User: The target is the N-terminal part of a bifunctional DNA primase/polymerase from Lentzea jiangxiensis: MHGDPRPAGRSARWYSTVMGWRTDADESGGRLLLGRGIVAIDVPASWAPAVRATLERVERCTPALLLATTEPRVVFLAEADTSVLGQFQLPVGARFLTAPTMLRLPLASTAEQGGTIWYCPPDPAHRWLFPAGAVLQAVESAAAGGDASARPRRAGNSLFIG

The starting nanobody, numbered sequentially, is: QVQLVESGGGLVQAGGSLRLSCAASGRTSSINAMGWFRQAQGKEREFVATIDLSDGYTYYTNSVKGRFTISRDDATNTVYLQMNSLKPEDTAIYYCAASTSPYLGLLGNIEDYGYWGQGTQVTVSS

Predicted structure:
Amino acid sequence: MHGDPRPAGRSARWYSTVMGWRTDADESGGRLLLGRGIVAIDVPASWAPAVRATLERVERCTPALLLATTEPRVVFLAEADTSVLGQFQLPVGARFLTAPTMLRLPLASTAEQGGTIWYCPPDPAHRWLFPAGAVLQAVESAAAGGDASARPRRAGNSLFIG
Amino acid sequence: QVQLVESGGGLVQAGGSLRLSCAASGRTSSINAMGWFRQAQGKEREFVATIDLSDGYTYYTNSVKGRFTISRDDATNTVYLQMNSLKPEDTAIYYCAASTSPYLGLLGNIEDYGYWGQGTQVTVSS
Repeated sequence: MHGDPRPAGRSARWYSTVMGWRTDADESGGRLLLGRGIVAIDVPASWAPAVRATLERVERCTPALLLATTEPRVVFLAEADTSVLGQFQLPVGARFLTAPTMLRLPLASTAEQGGTIWYCPPDPAHRWLFPAGAVLQAVESAAAGGDASARPRRAGNSLFIG
Repeated sequence: QVQLVESGGGLVQAGGSLRLSCAASGRTSSINAMGWFRQAQGKEREFVATIDLSDGYTYYTNSVKGRFTISRDDATNTVYLQMNSLKPEDTAIYYCAASTSPYLGLLGNIEDYGYWGQGTQVTVSS
């Protein structure tokens, strides 16, 4: 598929100055601070290829992080839109993330230590994020292809939105 | 199988200091993050501070930055919250929390914290 060097981390300053993201960093690592229109959708890593394929029918995939744990996760960054401002449903296995959640960013100095790498790396030439609604739709399609019986259960009030 | 025990709460005048402690026991090697949340009377529990035990990164809610410091002692599996320049608005029950989630990088999200202490009251008089 692609030539396969592992996607490189960047400096914390690069994320804030080049991508315009809210970050916080010290000598131990760097974090993306969700908020100010940036949200994320967390899915099992097994769903990620289908989500990516769906988004890439439109254009280059929104930045997404791979959390390399024993149960790997992929976290797709998105721009908040009306799809996530009220009640909405998520397939079982997915999580919606918003402020005050922070996400570990791959840094060049710590990339091999942190267990977090870019699944879909940010592109400074295309700095916008997919709308949350588009990512949610891709996630729903990926979940349906895997297990249609996995229906969301967290209906109700705004507490559903992190 | 993780138990958290807080201590150090009490009554203090505005401008004073307190240090909270949280000792973790049980399967502590599975803990990926520890933090402090607080709940004032009539309000929902809110994030205060957290430390990522994998790399030592600390994060604070804005209203406590510069006044509160979270730290850890790995030898005793204890996390501390040093609270300086206390204000009446800091009055709350303070809860220690721990996350054993198999993935990292999601700090400050209350849903990631599966283990909770019983809470310790902090009261700041004006």

Reply: All structures and binding outcomes here are computed predictions, not measurements.

User: Does the CDR3 variant with Pro102 to Glu, Leu104 to Thr, Gly105 to Ala and Ile110 to Glu bind better or worse?

Reply: Better, by prediction, so it becomes the working design. Pro102 only grazes the target's Thr69, whereas Glu102 packs against Thr69 and Thr70 and hydrogen-bonds to Thr70. Thr104 adds a backbone hydrogen bond with the target's Arg31. Ala105 keeps the backbone bond to the target's Arg104 but loses the one to Leu103, and position 110 makes no lasting contact. The new bonds may help, but no replacement is isolated.

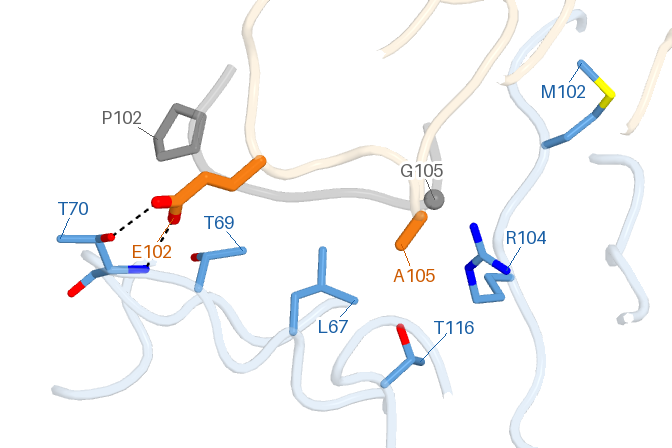
Gly105 to Ala and Pro102 to Glu, old side chains gray and new orange, with the target's Thr69, Thr70 and Arg104 in blue. The close-ups each come from a single predicted structure, whose polar contacts are dashed; only those that persist from model to model count as bonds in the text.

User: Does Ser99 to Asp strengthen or weaken the complex?

Reply: It is predicted to strengthen it, and is kept. Neither side chain holds a contact with the target, so the cause is unclear, though the binder's Tyr57 regains contact with the target's Asp26.

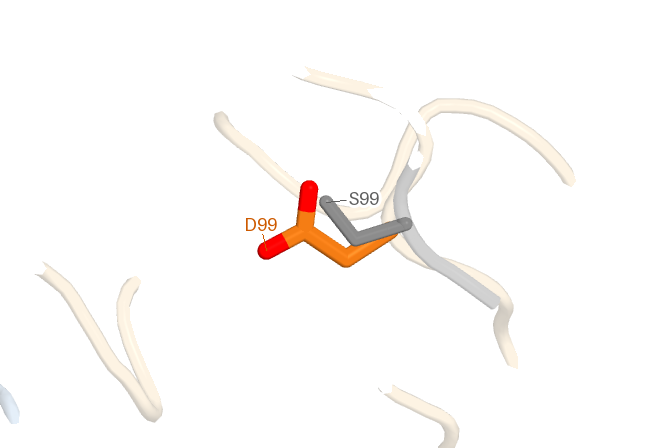
Ser99 to Asp, with no target residue nearby.

User: Is Asp55 to Ala with Tyr103 to Pro worse than the working design?

Reply: Yes, far worse, with no reliable binding mode predicted. Alanine cannot make the salt bridges from Asp55 in CDR2 to the target's Arg31 and Arg104. Proline removes the ring lying against the target's Thr69, Arg73 and Arg95, and constrains CDR3. Either could be responsible.

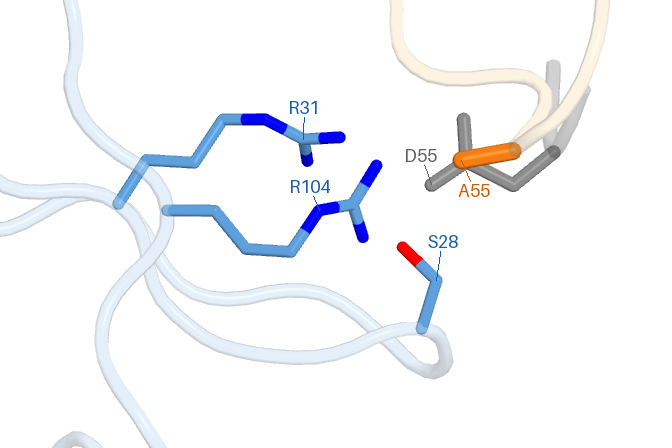
Asp55 to Ala, overlaid on the earlier pose, by the target's Arg31 and Arg104.

User: Which way does binding move with Asp55 to Tyr, Leu106 to Trp, Gly108 to Leu and Asn109 to Trp?

Reply: Sharply downward in the prediction, which cannot place the binder confidently. The charge at 55 goes again, and bulk may crowd CDR3, where Leu106 fits against the target's Leu67, Leu97 and Leu103, and Gly108 and Asn109 lie by its Thr101.

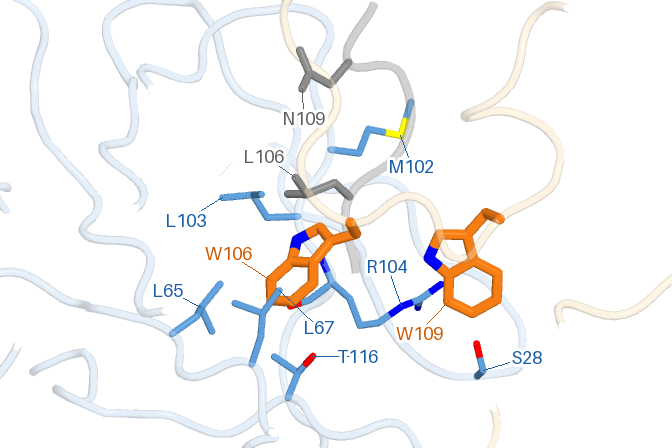
Leu106 to Trp and Asn109 to Trp, with the target's Leu67, Met102 and Leu103.

User: How does binding shift with Tyr57 to Asp and Glu102 to His?

Reply: Predicted binding falls steeply, and the pose becomes uncertain. Tyr57 rests on the target's Asp24, Asp26, Arg31 and Met102, so aspartate removes a ring and brings negative charge near two acids. Histidine may also fail to reproduce Glu102's bonds to the target's Thr70.

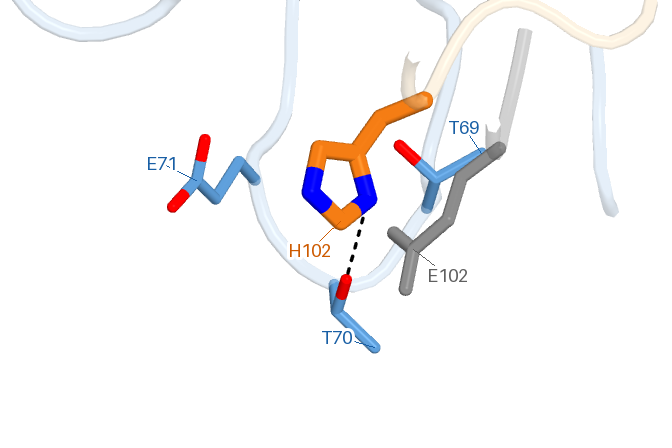
Glu102 to His beside the target's Thr69, Thr70 and Glu71.

User: Would Tyr57 to Ile with Gly108 to Gln bind better or worse?

Reply: Much worse, by prediction, without a dependable pose. Isoleucine lacks the flat face that Tyr57 offers the target's Arg31 and Met102, while glutamine may not fit where Gly108 skims the target's Pro100 to Met102.

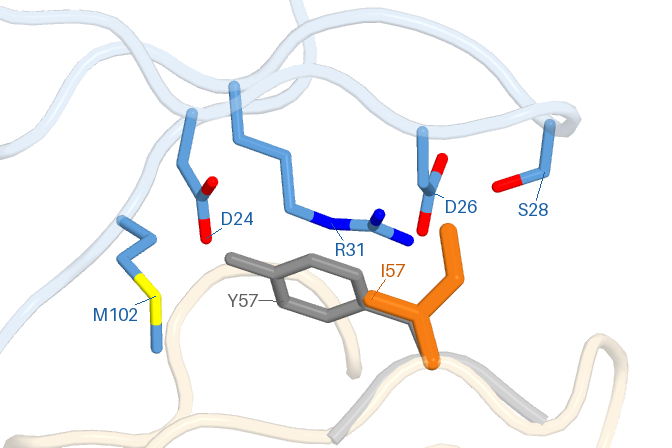
Tyr57 to Ile, overlaid on the earlier pose, by the target's Asp24, Arg31 and Met102.

User: Do Asp52 to Leu, Tyr57 to Lys, Tyr103 to Leu and Leu106 to Gly strengthen or weaken the complex?

Reply: They are predicted to weaken it greatly, leaving no convincing arrangement. Asp52's salt bridges to the target's Arg31 and Arg104 go along with both rings and the hydrophobic side chain at 106, so blame cannot be assigned.

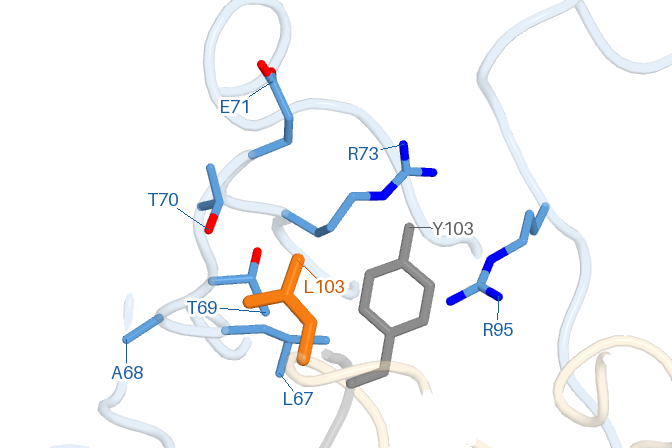
Tyr103 to Leu, overlaid on the earlier pose, by the target's Thr69, Arg73 and Arg95.

User: Is the variant with Tyr57 to Ile, Tyr103 to Ile, Ala105 to Gly and Leu106 to Phe worse?

Reply: Yes, far worse, and the modelled placement is unreliable. Both rings are lost again, glycine drops the methyl group next to the target's Leu67, and phenylalanine may be too large among the target's leucines. The starting design accommodates Gly105, making it a less likely cause.

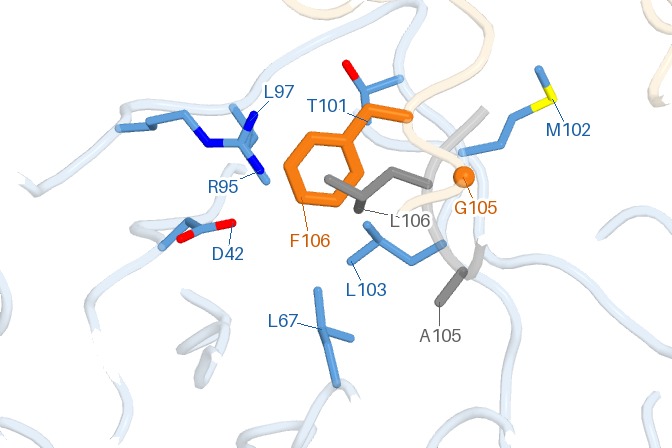
Leu106 to Phe and Ala105 to Gly, overlaid on the earlier pose, by the target's Leu67, Leu97 and Leu103.

User: In what direction do Glu102 to Gln and Gly108 to Asn move binding?

Reply: Far downward, with no trustworthy pose predicted. Glutamine loses the charge but could still hydrogen-bond to the target's Thr70. Position 108 may therefore need glycine's smallness or flexibility, though it is not changed alone.

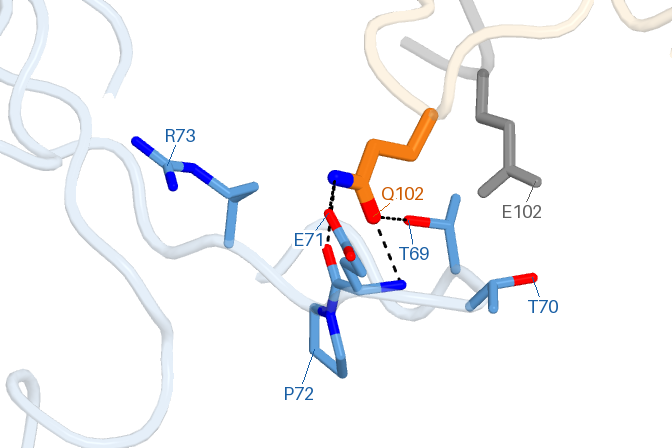
Glu102 to Gln by the target's Thr69, Thr70 and Glu71.

User: Does binding shift with Leu53 to Trp?

Reply: It shifts downward in the prediction. Neither CDR2 side chain engages the target. The binder's Tyr57 loses contact with the target's Asp26, but that hardly establishes a cause.

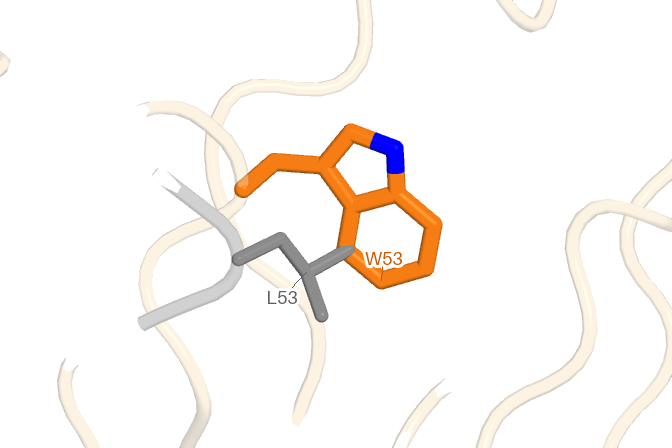
Leu53 to Trp, with no target residue nearby.

User: I'm weighing Tyr57 to Phe with Leu106 to Ile. Better or worse?

Reply: Far better, by prediction, and this becomes the working design. Phe57 still packs against the target's Asp24, Arg31 and Met102, giving up the hydrogen bond to Asp24 and contact with Asp26. Ile106 keeps the target's Leu67 and Leu103 but not Leu97. The hydroxyl at 57 seems dispensable, but these losses don't explain the gain, and neither replacement can be credited alone.

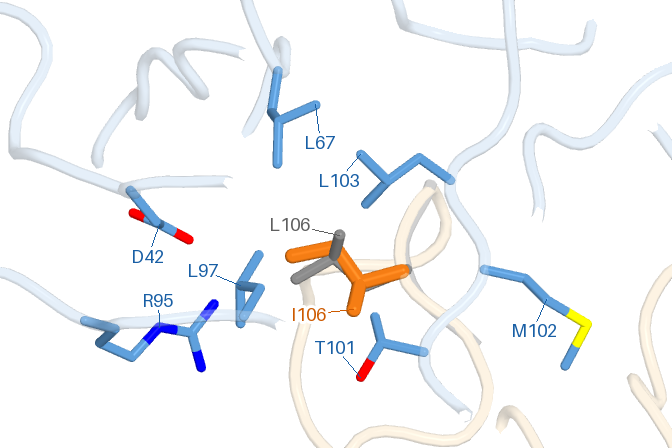
Leu106 to Ile by the target's Leu67, Leu97 and Leu103.

User: Does Ser29 to Phe strengthen or weaken the complex?

Reply: It weakens the modelled complex. This CDR1 position has no stable target contact before or after, so the interface offers no explanation.

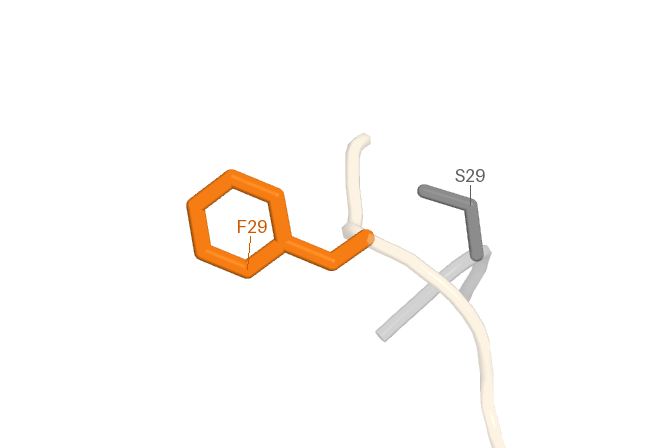
Ser29 to Phe, with no target residue nearby.

User: Is Asp52 to Ile with Asn109 to Phe worse?

Reply: Yes, it is predicted to be worse. Phe109 trades the target's Thr101 for packing against Arg95 and Leu97. Ile52 only brushes the target's Arg31, and the binder's Asp52 and Asp55 salt bridges to Arg31 and Arg104 all disappear. The new packing probably cannot make up for that.

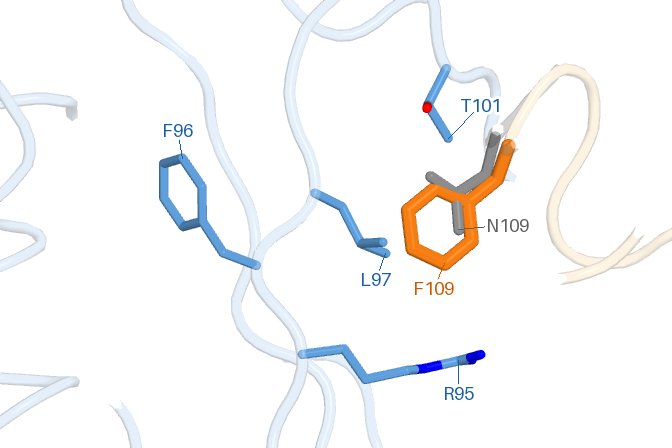
Asn109 to Phe by the target's Arg95, Leu97 and Thr101.

User: Which way does Leu53 to Trp move binding in the current working design?

Reply: Predicted binding stays about level, and Leu53 remains. Again neither side chain engages the target, so the earlier penalty may depend on the surrounding sequence.

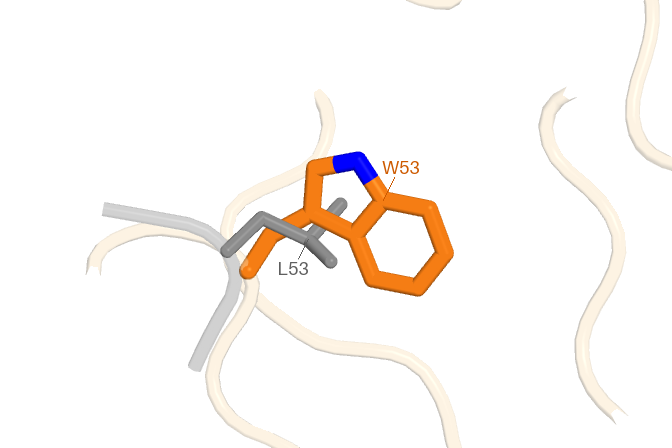
Leu53 to Trp in the updated design, with no target residue nearby.

User: How does binding shift with Phe57 to Tyr and Leu107 to Gly?

Reply: Far downward, by prediction. Tyr57 restores the hydrogen bond to the target's Asp24, but Gly107 loses leucine's packing and backbone bond with the target's Met102. The binder moves, Ile106 takes over that bond, and Glu102 lets go of the target's Thr70. Earlier designs accommodate Tyr57, so I suspect Gly107, though both may contribute.

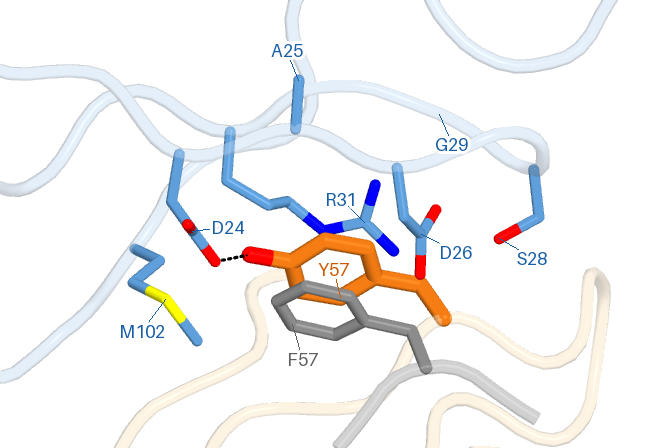
Phe57 to Tyr by the target's Asp24, Asp26, Arg31 and Met102.

User: Would Tyr59 to Trp bind better or worse?

Reply: Much worse, by prediction. Both rings pack against the target's Leu33 and Met102, but the binder's Tyr103 loses contact with the target's Arg95, while other CDR3 contacts form. The larger ring may disturb the fit, although these changes seem small for such a drop.

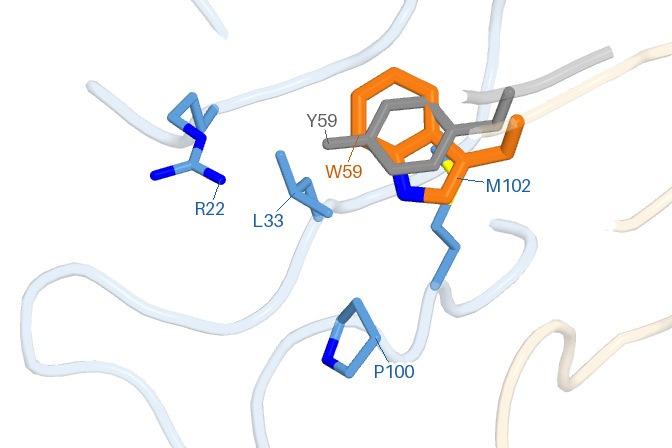
Tyr59 to Trp by the target's Arg22, Leu33, Pro100 and Met102.

User: Do Asp52 to Arg, Phe57 to Tyr, Glu102 to Leu and Leu107 to Arg strengthen or weaken the complex?

Reply: They are predicted to weaken it severely, with no credible pose. Arg52 would face the target's Arg31 and Arg104, probably repelling them. Leu102 has no polar side chain for the target's Thr70, and Arg107 puts charge against its Met102. Their separate effects, and that of Tyr57, are unknown.

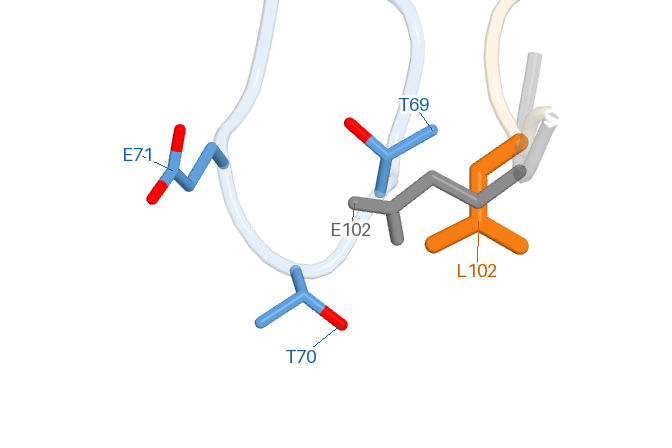
Glu102 to Leu, overlaid on the earlier pose, by the target's Thr69, Thr70 and Glu71.

User: Which design is best overall, and what does this target want?

Reply: The best, predicted to bind far better than the start, carries Tyr57 to Phe, Ser99 to Asp, Pro102 to Glu, Leu104 to Thr, Gly105 to Ala, Leu106 to Ile and Ile110 to Glu: QVQLVESGGGLVQAGGSLRLSCAASGRTSSINAMGWFRQAQGKEREFVATIDLSDGFTYYTNSVKGRFTISRDDATNTVYLQMNSLKPEDTAIYYCAADTSEYTAILGNEEDYGYWGQGTQVTVSS

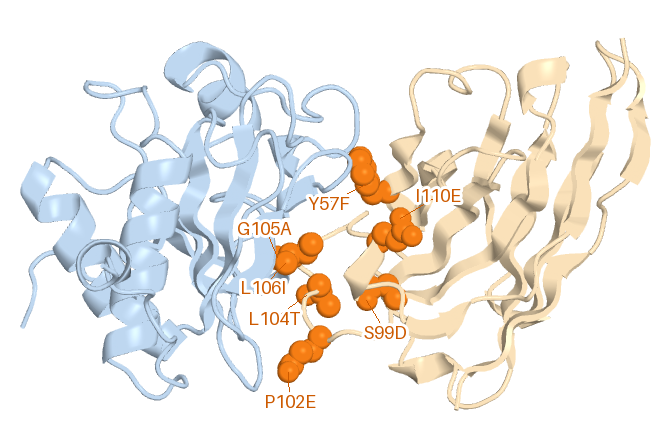
The final complex, target pale blue and binder pale orange, with changed side chains as orange spheres.

The predictions favor acidic binder residues facing the target's arginines: Asp52 and Asp55 at Arg31 and Arg104, and Asp112 at Arg95. Around the target's Met102, they favor the binder's Phe57, Tyr59 and Leu107. In CDR3, they favor Glu102 hydrogen-bonding to the target's Thr70, Tyr103 against its Arg73 and Arg95, and aliphatic Ile106 against its Leu67 and Leu103. Backbone bonds from binder positions 105 and 107 hold the loop along the target's strand.

The predictions disfavor tryptophan at binder position 59, and added aromatics at 29 or 53 bring no gain. On less certain evidence from combined replacements, they argue against removing the acids at 52 and 55, losing the rings at 57 and 103, stripping the side chain at 107, or enlarging positions 106 and 108.